Shaping a minibinder for a Tc5 transposase DNA-binding domain protein

A lone tryptophan marks the binding site on the Tc5 transposase DNA-binding domain-containing protein of Hirsutella rhossiliensis. It shares a largely helical surface with methionines, leucines, a tyrosine and several charged side chains.

Target sequence: MTEIRDQSIPREERVLLAVKAYQQGQFDSTHKAATAYDIPHSTVSGRLRGARPRRDAQMNNRKLTATEETALVQWVLSMDERGMPPTVVYTRRMANLLLSERGQETVGENWVRKFVGRHDEIKAKYSSI

Starting binder: MSPEEKMEKMVEGYEEAMEEALEFFFEAAEKLLEKDPKIFSRFIKLYLASGGKMDPEEIEAFLASQ

Backbone model:
Amino acid sequence: MTEIRDQSIPREERVLLAVKAYQQGQFDSTHKAATAYDIPHSTVSGRLRGARPRRDAQMNNRKLTATEETALVQWVLSMDERGMPPTVVYTRRMANLLLSERGQETVGENWVRKFVGRHDEIKAKYSSI
Amino acid sequence: MSPEEKMEKMVEGYEEAMEEALEFFFEAAEKLLEKDPKIFSRFIKLYLASGGKMDPEEIEAFLASQ
């Protein structure tokens, strides 16, 4: 069973299967794995060298879960609505409380600046970022 | 005192009270994290669900109920 021709399998899933099959030794070359899963050889070779979709690389740098990110944004907006938008220092402290709950390492001000930068709804609240 | 000056003092007093409440929250949260992580988790969830609207009296009431 060395070739997958069913077009109902999404391309990205075929890429992952081909890479996995090669790493498990089911094929003796990346070319054979790519051919079996009907994908370009360069795609398999790139994935094996650690190339990742840009989206995945950005998510790995966030530190907070999506739920925690949303909660932090909503907290900033709530504090701003009451006339006291959190400073970078307080925003960092809240992020670090959330991280500490899960036993994760703390973040610094650079992380906070990137967090603010990826959430258009709060950018204006941080005039010096 | 002019009306403008009176308004400025009222705003400063409000902001000072809000900052004091925020410091109270962080001190309580940091102590809870160290001493009782289960209560800490409930406290943080409640605080964030409120939008950070728990004042020191509400924080003390929560802690007393645990």

The binder has 66 residues, so any higher residue number here belongs to the target. Its first helix runs from target Arg82 and Met84 past Tyr90 to Leu97, while its second helix and the following loop reach Glu101, Trp75, Ser78 and Arg82. Every structure and every effect on binding here is computed, not measured. Each candidate is built from, and compared with, the best design so far, called the current lead.

What happens with E15L and S41Y, given that binder Glu15 rests against target Met84 and Ser41 hydrogen-bonds to Glu101? The predicted effect is negative, and the starting design remains the current lead. Leu15 only grazes Gly83 and Met84, while Tyr41 lies against Glu101 without the hydrogen bond. Losing that bond may be the cost, though either change could contribute.

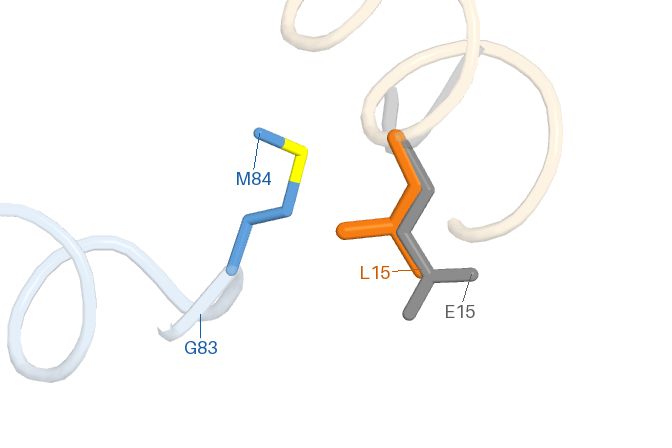
E15L near target Gly83 and Met84, with the old side chain gray, the new one orange and target residues blue. Each close-up shows one of several predicted models, with close polar atoms joined by dashes; the text goes by what most predictions agree on, which may be fewer bonds.

How do E27D and K53D fare, when binder Glu27 has no steady partner and loop residue Lys53 lies against target Arg82? The predicted effect is positive, and both changes enter the current lead. Asp27 forms a salt bridge with Arg93 and Asp53 with Arg82, although Glu15 eases away from Met84. Pairing these arginines with acids probably helps, as may removing a positive charge beside Arg82.

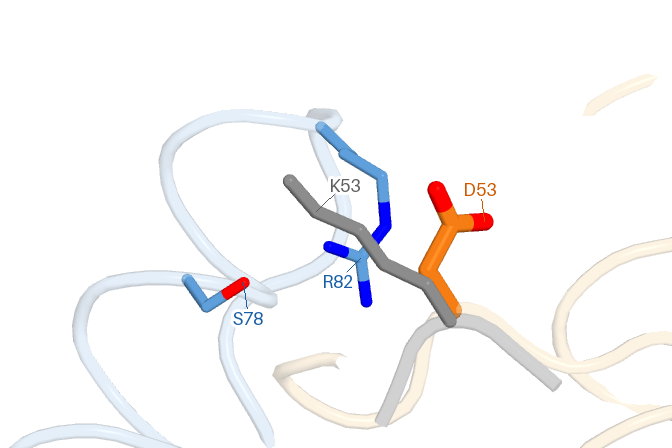
K53D with target Ser78 and Arg82.

Binder Gly51, in the loop, hydrogen-bonds through its backbone to target Ser78 and Arg82, while Ser65, in the third helix, makes no lasting contact. What do G51L and S65A do? The predicted effect is strongly negative, so neither is kept. Leu51 meets Trp75 and Ser78, but the backbone bonds disappear and Asp53 lets go of Arg82. A side chain here likely distorts the loop.

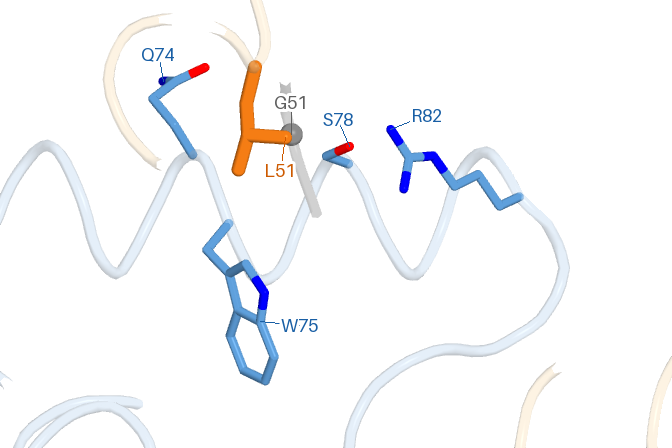
G51L with target Gln74, Trp75, Ser78 and Arg82.

And if G51L comes instead with G13E, at a first-helix position with no steady target contact? Again the predicted effect is strongly negative, and the current lead stands. Glu13 finds no partner, and Leu51 once more trades backbone bonds for packing against Trp75 and Ser78. The repetition points toward the shared loop change.

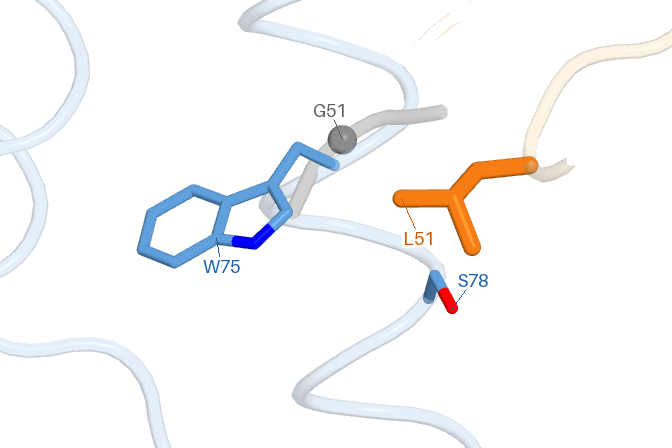
G51L with target Trp75 and Ser78, the old binder superposed on the new pose.

What follows from E34K and F40A, where binder Glu34 has no regular partner and Phe40, in the second helix, covers target Leu97 and Glu101? The candidate is dropped, with a strongly negative predicted effect. It cannot be placed reliably on the target, so its contacts are unknown. Removing the ring plausibly leaves a gap over Leu97.

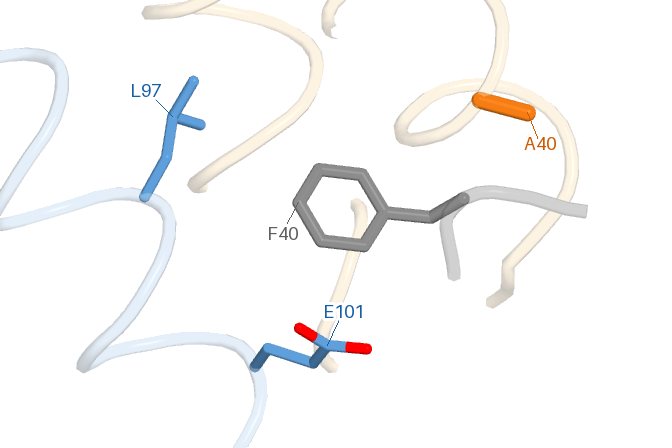
F40A with target Leu97 and Glu101, the candidate superposed on the earlier pose.

What about F40H at that same contact, with G52A at a binder loop residue whose backbone bonds to target Arg82? The predicted effect is negative by a wide margin, and both are discarded. Ala52 keeps its bond, but His40 packs only against Glu101. The hydrogen bonds from Ser41 to Glu101 and from Gly51 to Ser78 also go. A smaller, more polar ring may suit Leu97 poorly, and alanine may strain the loop.

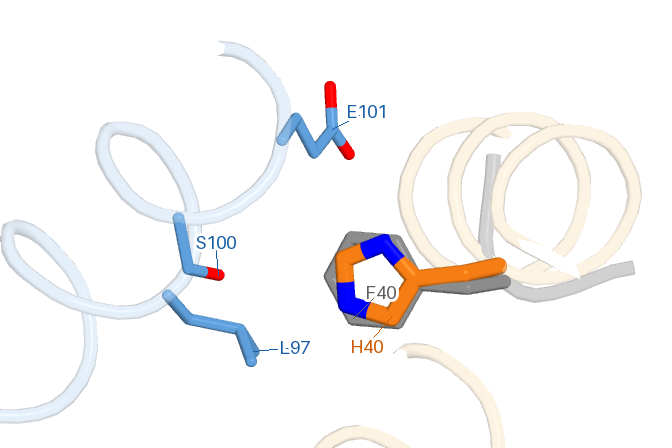
F40H with target Leu97, Ser100 and Glu101.

Binder Ala29 touches target Leu97, and Gly51 bonds to Ser78 and Arg82. How does enlarging them, with A29V and G51A, turn out? The predicted effect is strongly negative, leaving the current lead in place. Val29 still touches Leu97, but nearby Phe25 loses Met94 and Leu97, and Ala51 bonds only to Ser78. Either addition may crowd a close fit.

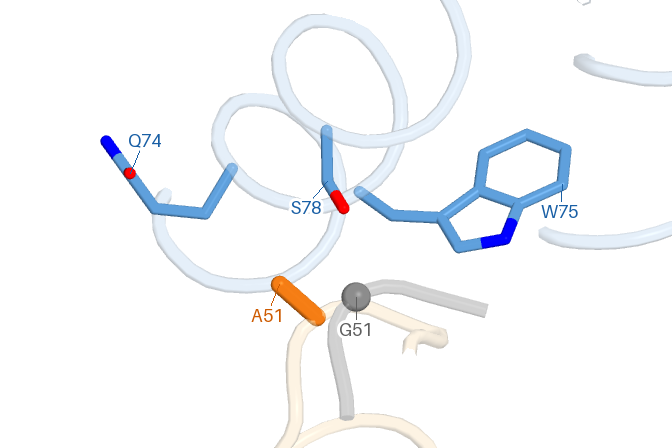
G51A with target Gln74, Trp75 and Ser78.

What comes of D27E with F40A, altering the binder's salt bridge to target Arg93 and its ring over Leu97 and Glu101? This pair has a strongly negative predicted effect and is set aside. No dependable bound arrangement emerges. Both candidates carrying F40A behave this way, which makes the missing ring the likelier cause.

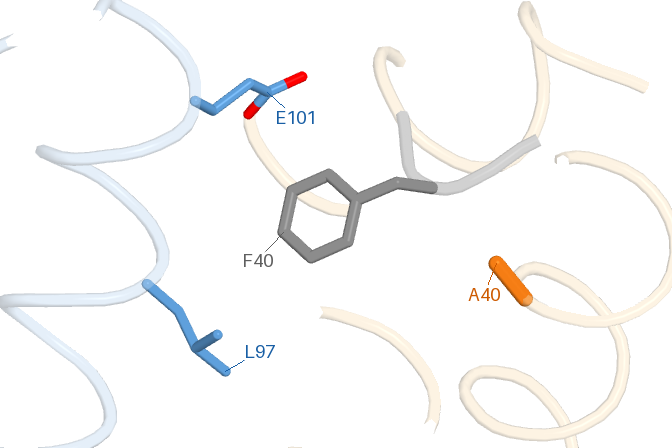
F40A overlaid on the earlier pose, beside target Leu97 and Glu101.

Binder Phe26 sits among target Tyr90, Arg93, Met94 and Leu97, while Leu33 meets Ser100 and Glu101. Where do F26D and L33Y take the design? The predicted effect is sharply negative, and neither carries forward. The binder's placement becomes uncertain. Burying a charged aspartate among mostly nonpolar neighbors is probably costly, though the bulkier Tyr33 may contribute.

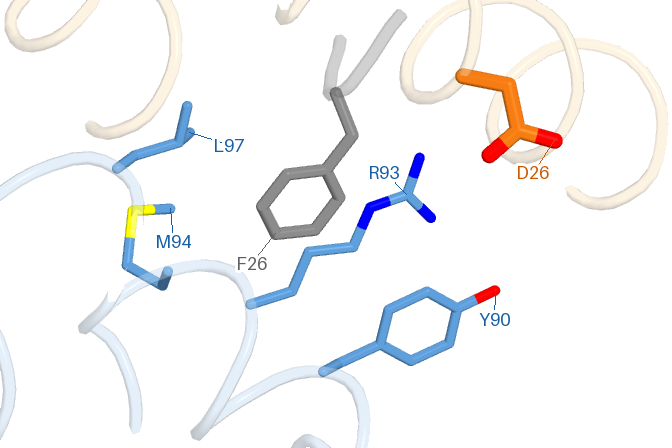
F26D overlaid on the earlier pose, with target Tyr90, Arg93, Met94 and Leu97.

How do E15L and S50R compare, now that binder Glu15 only brushes target Met84 and Ser50 only brushes Ser78 and Arg82? Here the predicted effect is positive, and this candidate becomes the current lead. Leu15 grazes Gly83 and Met84, and Arg50 stays at the fringe of Ser78 and Arg82. Leu22 gains packing against Met84, while Asp53 loses its salt bridge. These contacts do not clearly explain the gain. The result does suggest that S41Y was the burden when E15L first appeared, although the backgrounds differ.

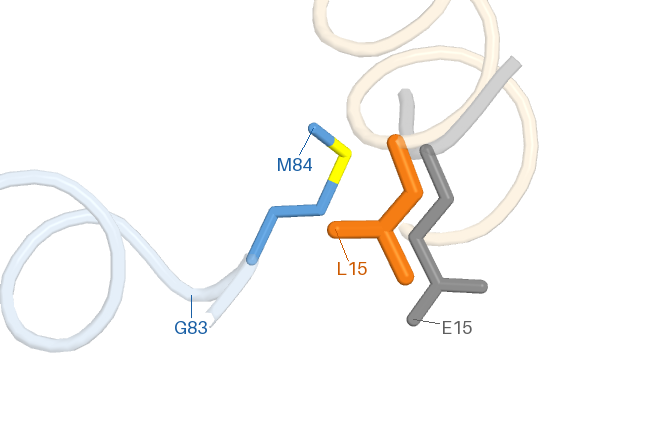
E15L beside target Gly83 and Met84.

Binder Glu19 and Leu22 both lie against target Met84 and Tyr90, and Glu19 also hydrogen-bonds to that tyrosine. What do E19M and L22F bring? They bring a strongly negative predicted effect and are not kept. Phe22 extends its reach to Trp75 and Met79, but Met19 retains only packing against Tyr90, and Met18 leaves Arg82. The added nonpolar contact apparently cannot offset the lost hydrogen bond or the strain of a larger residue.

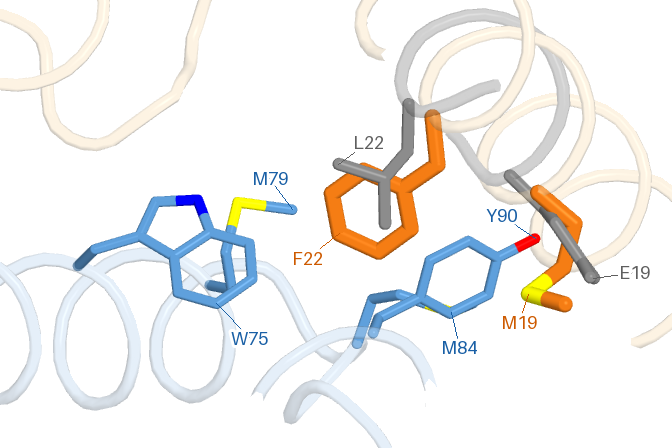
L22F and E19M with target Trp75, Met79, Met84 and Tyr90.

What is the result of F25L and D27E, where binder Phe25 spans target Met94 and Leu97 and Asp27 pairs with Arg93? The predicted effect is negative, so the current lead holds. Leu25 only skims Met94 and Glu27 only skims Arg93, although Tyr47 gains a hydrogen bond to Trp75. Leucine may be too small to fill the space, and the longer acid seems less well placed.

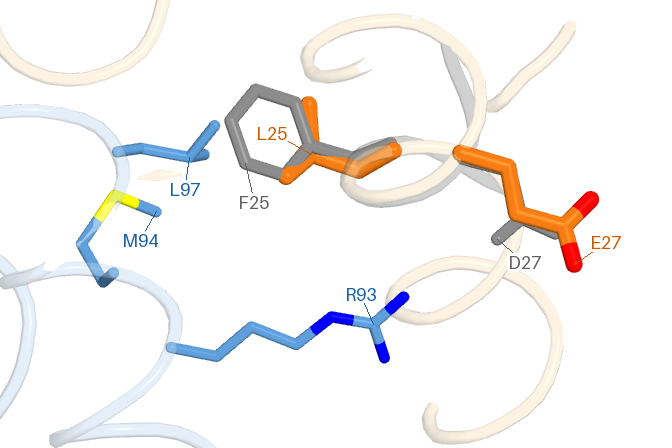
F25L and D27E with target Arg93, Met94 and Leu97.

Binder Glu30 forms a salt bridge with target Arg93, and Tyr47 leans on Met94. How does the design respond to E30Q and Y47L? The predicted effect is large and negative, and the candidate is dropped. Leu47 still meets Met94, but Gln30 has no steady contact, Asp27 loses its bridge to Arg93, and Leu48 leaves Trp75. Weaker charge pairing around Arg93 is one plausible cause, and loss of the tyrosine ring is another.

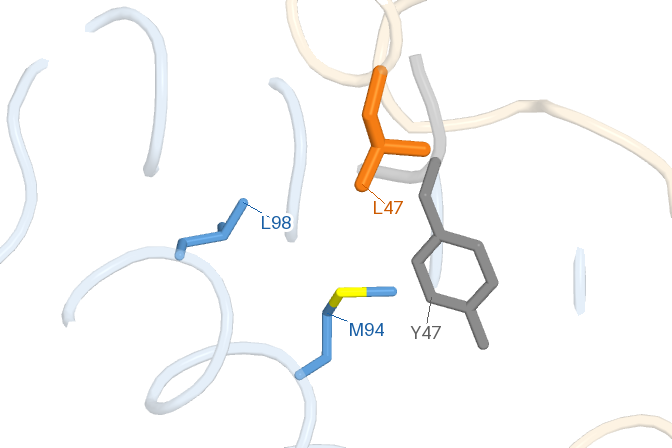
Y47L with target Met94 and Leu98, the old binder superposed on the new pose.

What if L15V and L48V replace binder Leu15, at the edge of target Gly83 and Met84, and Leu48, which nestles against Trp75 and Met94? With a strongly negative predicted effect, neither is adopted. Val15 packs against Met84, while Val48 meets Ala71 in place of its former partners, and Asp27 loses its salt bridge. Valine is probably too short to span Trp75 and Met94.

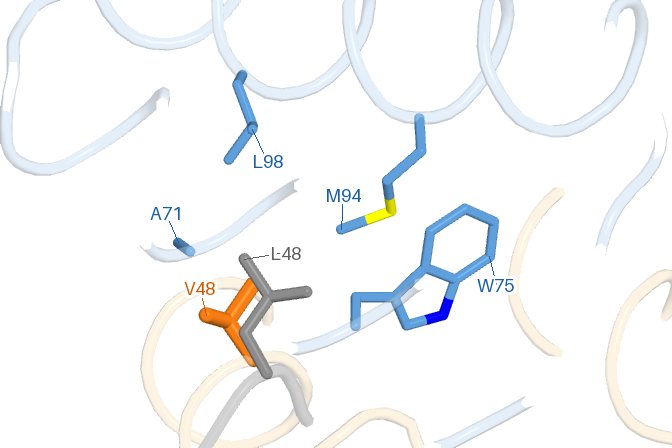
L48V with target Ala71, Trp75, Met94 and Leu98.

Binder Phe25 and Phe40 share target Leu97 and also touch Met94 and Glu101, respectively. What happens under F25D and F40L? The predicted effect is strongly negative, and the current lead is unchanged. There is no trustworthy complex to inspect. A charge at position 25 and a smaller side chain at 40 could each undermine this nonpolar cluster.

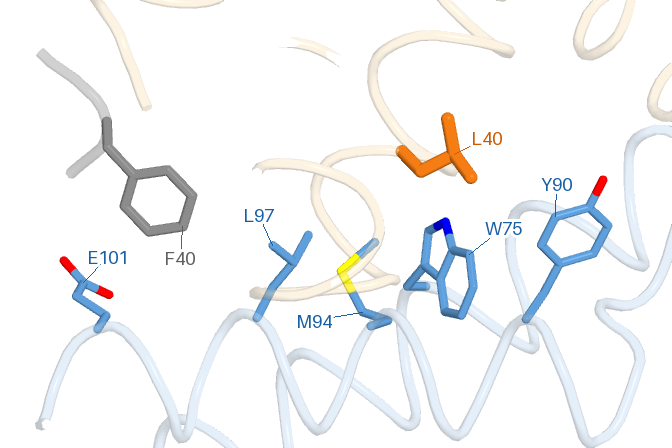
F40L overlaid on the earlier pose, with target Trp75, Tyr90, Met94, Leu97 and Glu101.

How about E19V and L48Y, at the binder's hydrogen bond to target Tyr90 and its contact with Trp75 and Met94? These are left behind after a strongly negative predicted effect. The binder has no reliable placement, but valine's side chain cannot make the hydrogen bond, and tyrosine may be too large for the leucine's space.

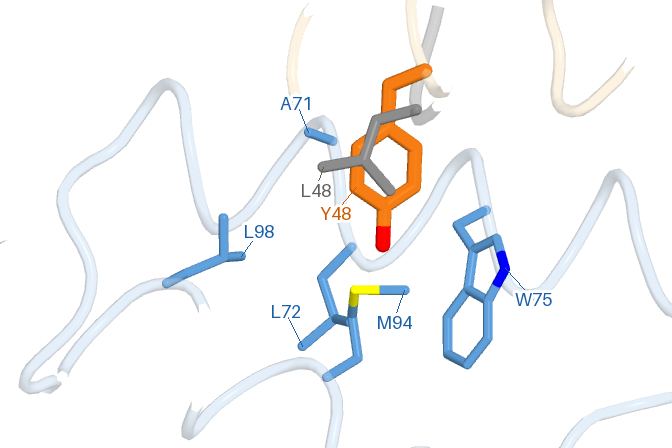
L48Y overlaid on the earlier pose, with target Ala71, Leu72, Trp75, Met94 and Leu98.

What do F26W and Y47H do, given that binder Phe26 and Tyr47 both touch target Met94, and Phe26 also meets Tyr90, Arg93 and Leu97? Their predicted effect is strongly negative, and neither is retained. The complex is too uncertain to assign contacts. Tryptophan may overfill its space, while histidine offers Met94 less nonpolar surface.

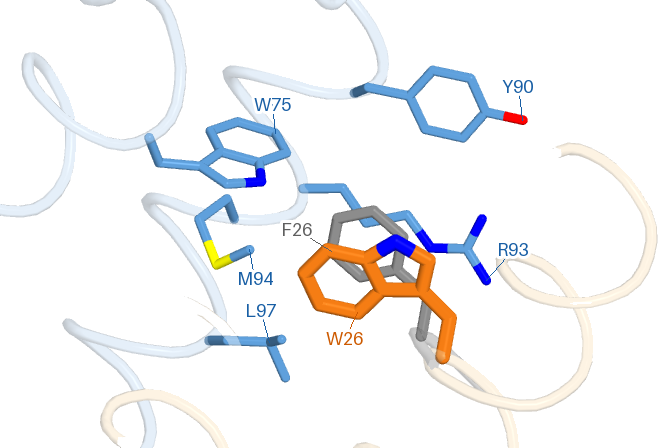
F26W overlaid on the earlier pose, with target Trp75, Tyr90, Arg93, Met94 and Leu97.

The best design overall carries E15L, E27D, S50R and K53D. It ranks above the start, and its interface is predicted with confidence.

Final binder: MSPEEKMEKMVEGYLEAMEEALEFFFDAAEKLLEKDPKIFSRFIKLYLARGGDMDPEEIEAFLASQ

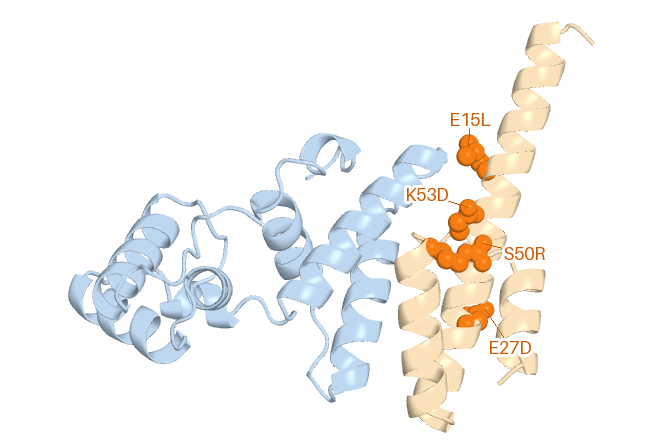
The final complex, with the target pale blue, the binder pale orange and side chains that differ from the start as orange spheres.

Because the changes come in pairs, lessons about single positions are inferences. The predictions favor a closely fitted nonpolar core over target Trp75, Met94 and Leu97, made of binder phenylalanines at 25, 26 and 40, tyrosine at 47 and leucine at 48. Binder Met18 and Leu22 extend that packing to target Met84.

Around the core, they favor binder Glu19 and Glu23 bonding to target Tyr90, the acids Glu23, Asp27 and Glu30 facing Arg93, and Ser41 bonding to Glu101. In the loop they favor glycine at 51, whose backbone meets Ser78 and Arg82, with aspartate at 53 beside that arginine. They argue against adding a side chain at 51, giving up these polar pairings, putting charge into the core, or making its side chains either smaller or larger.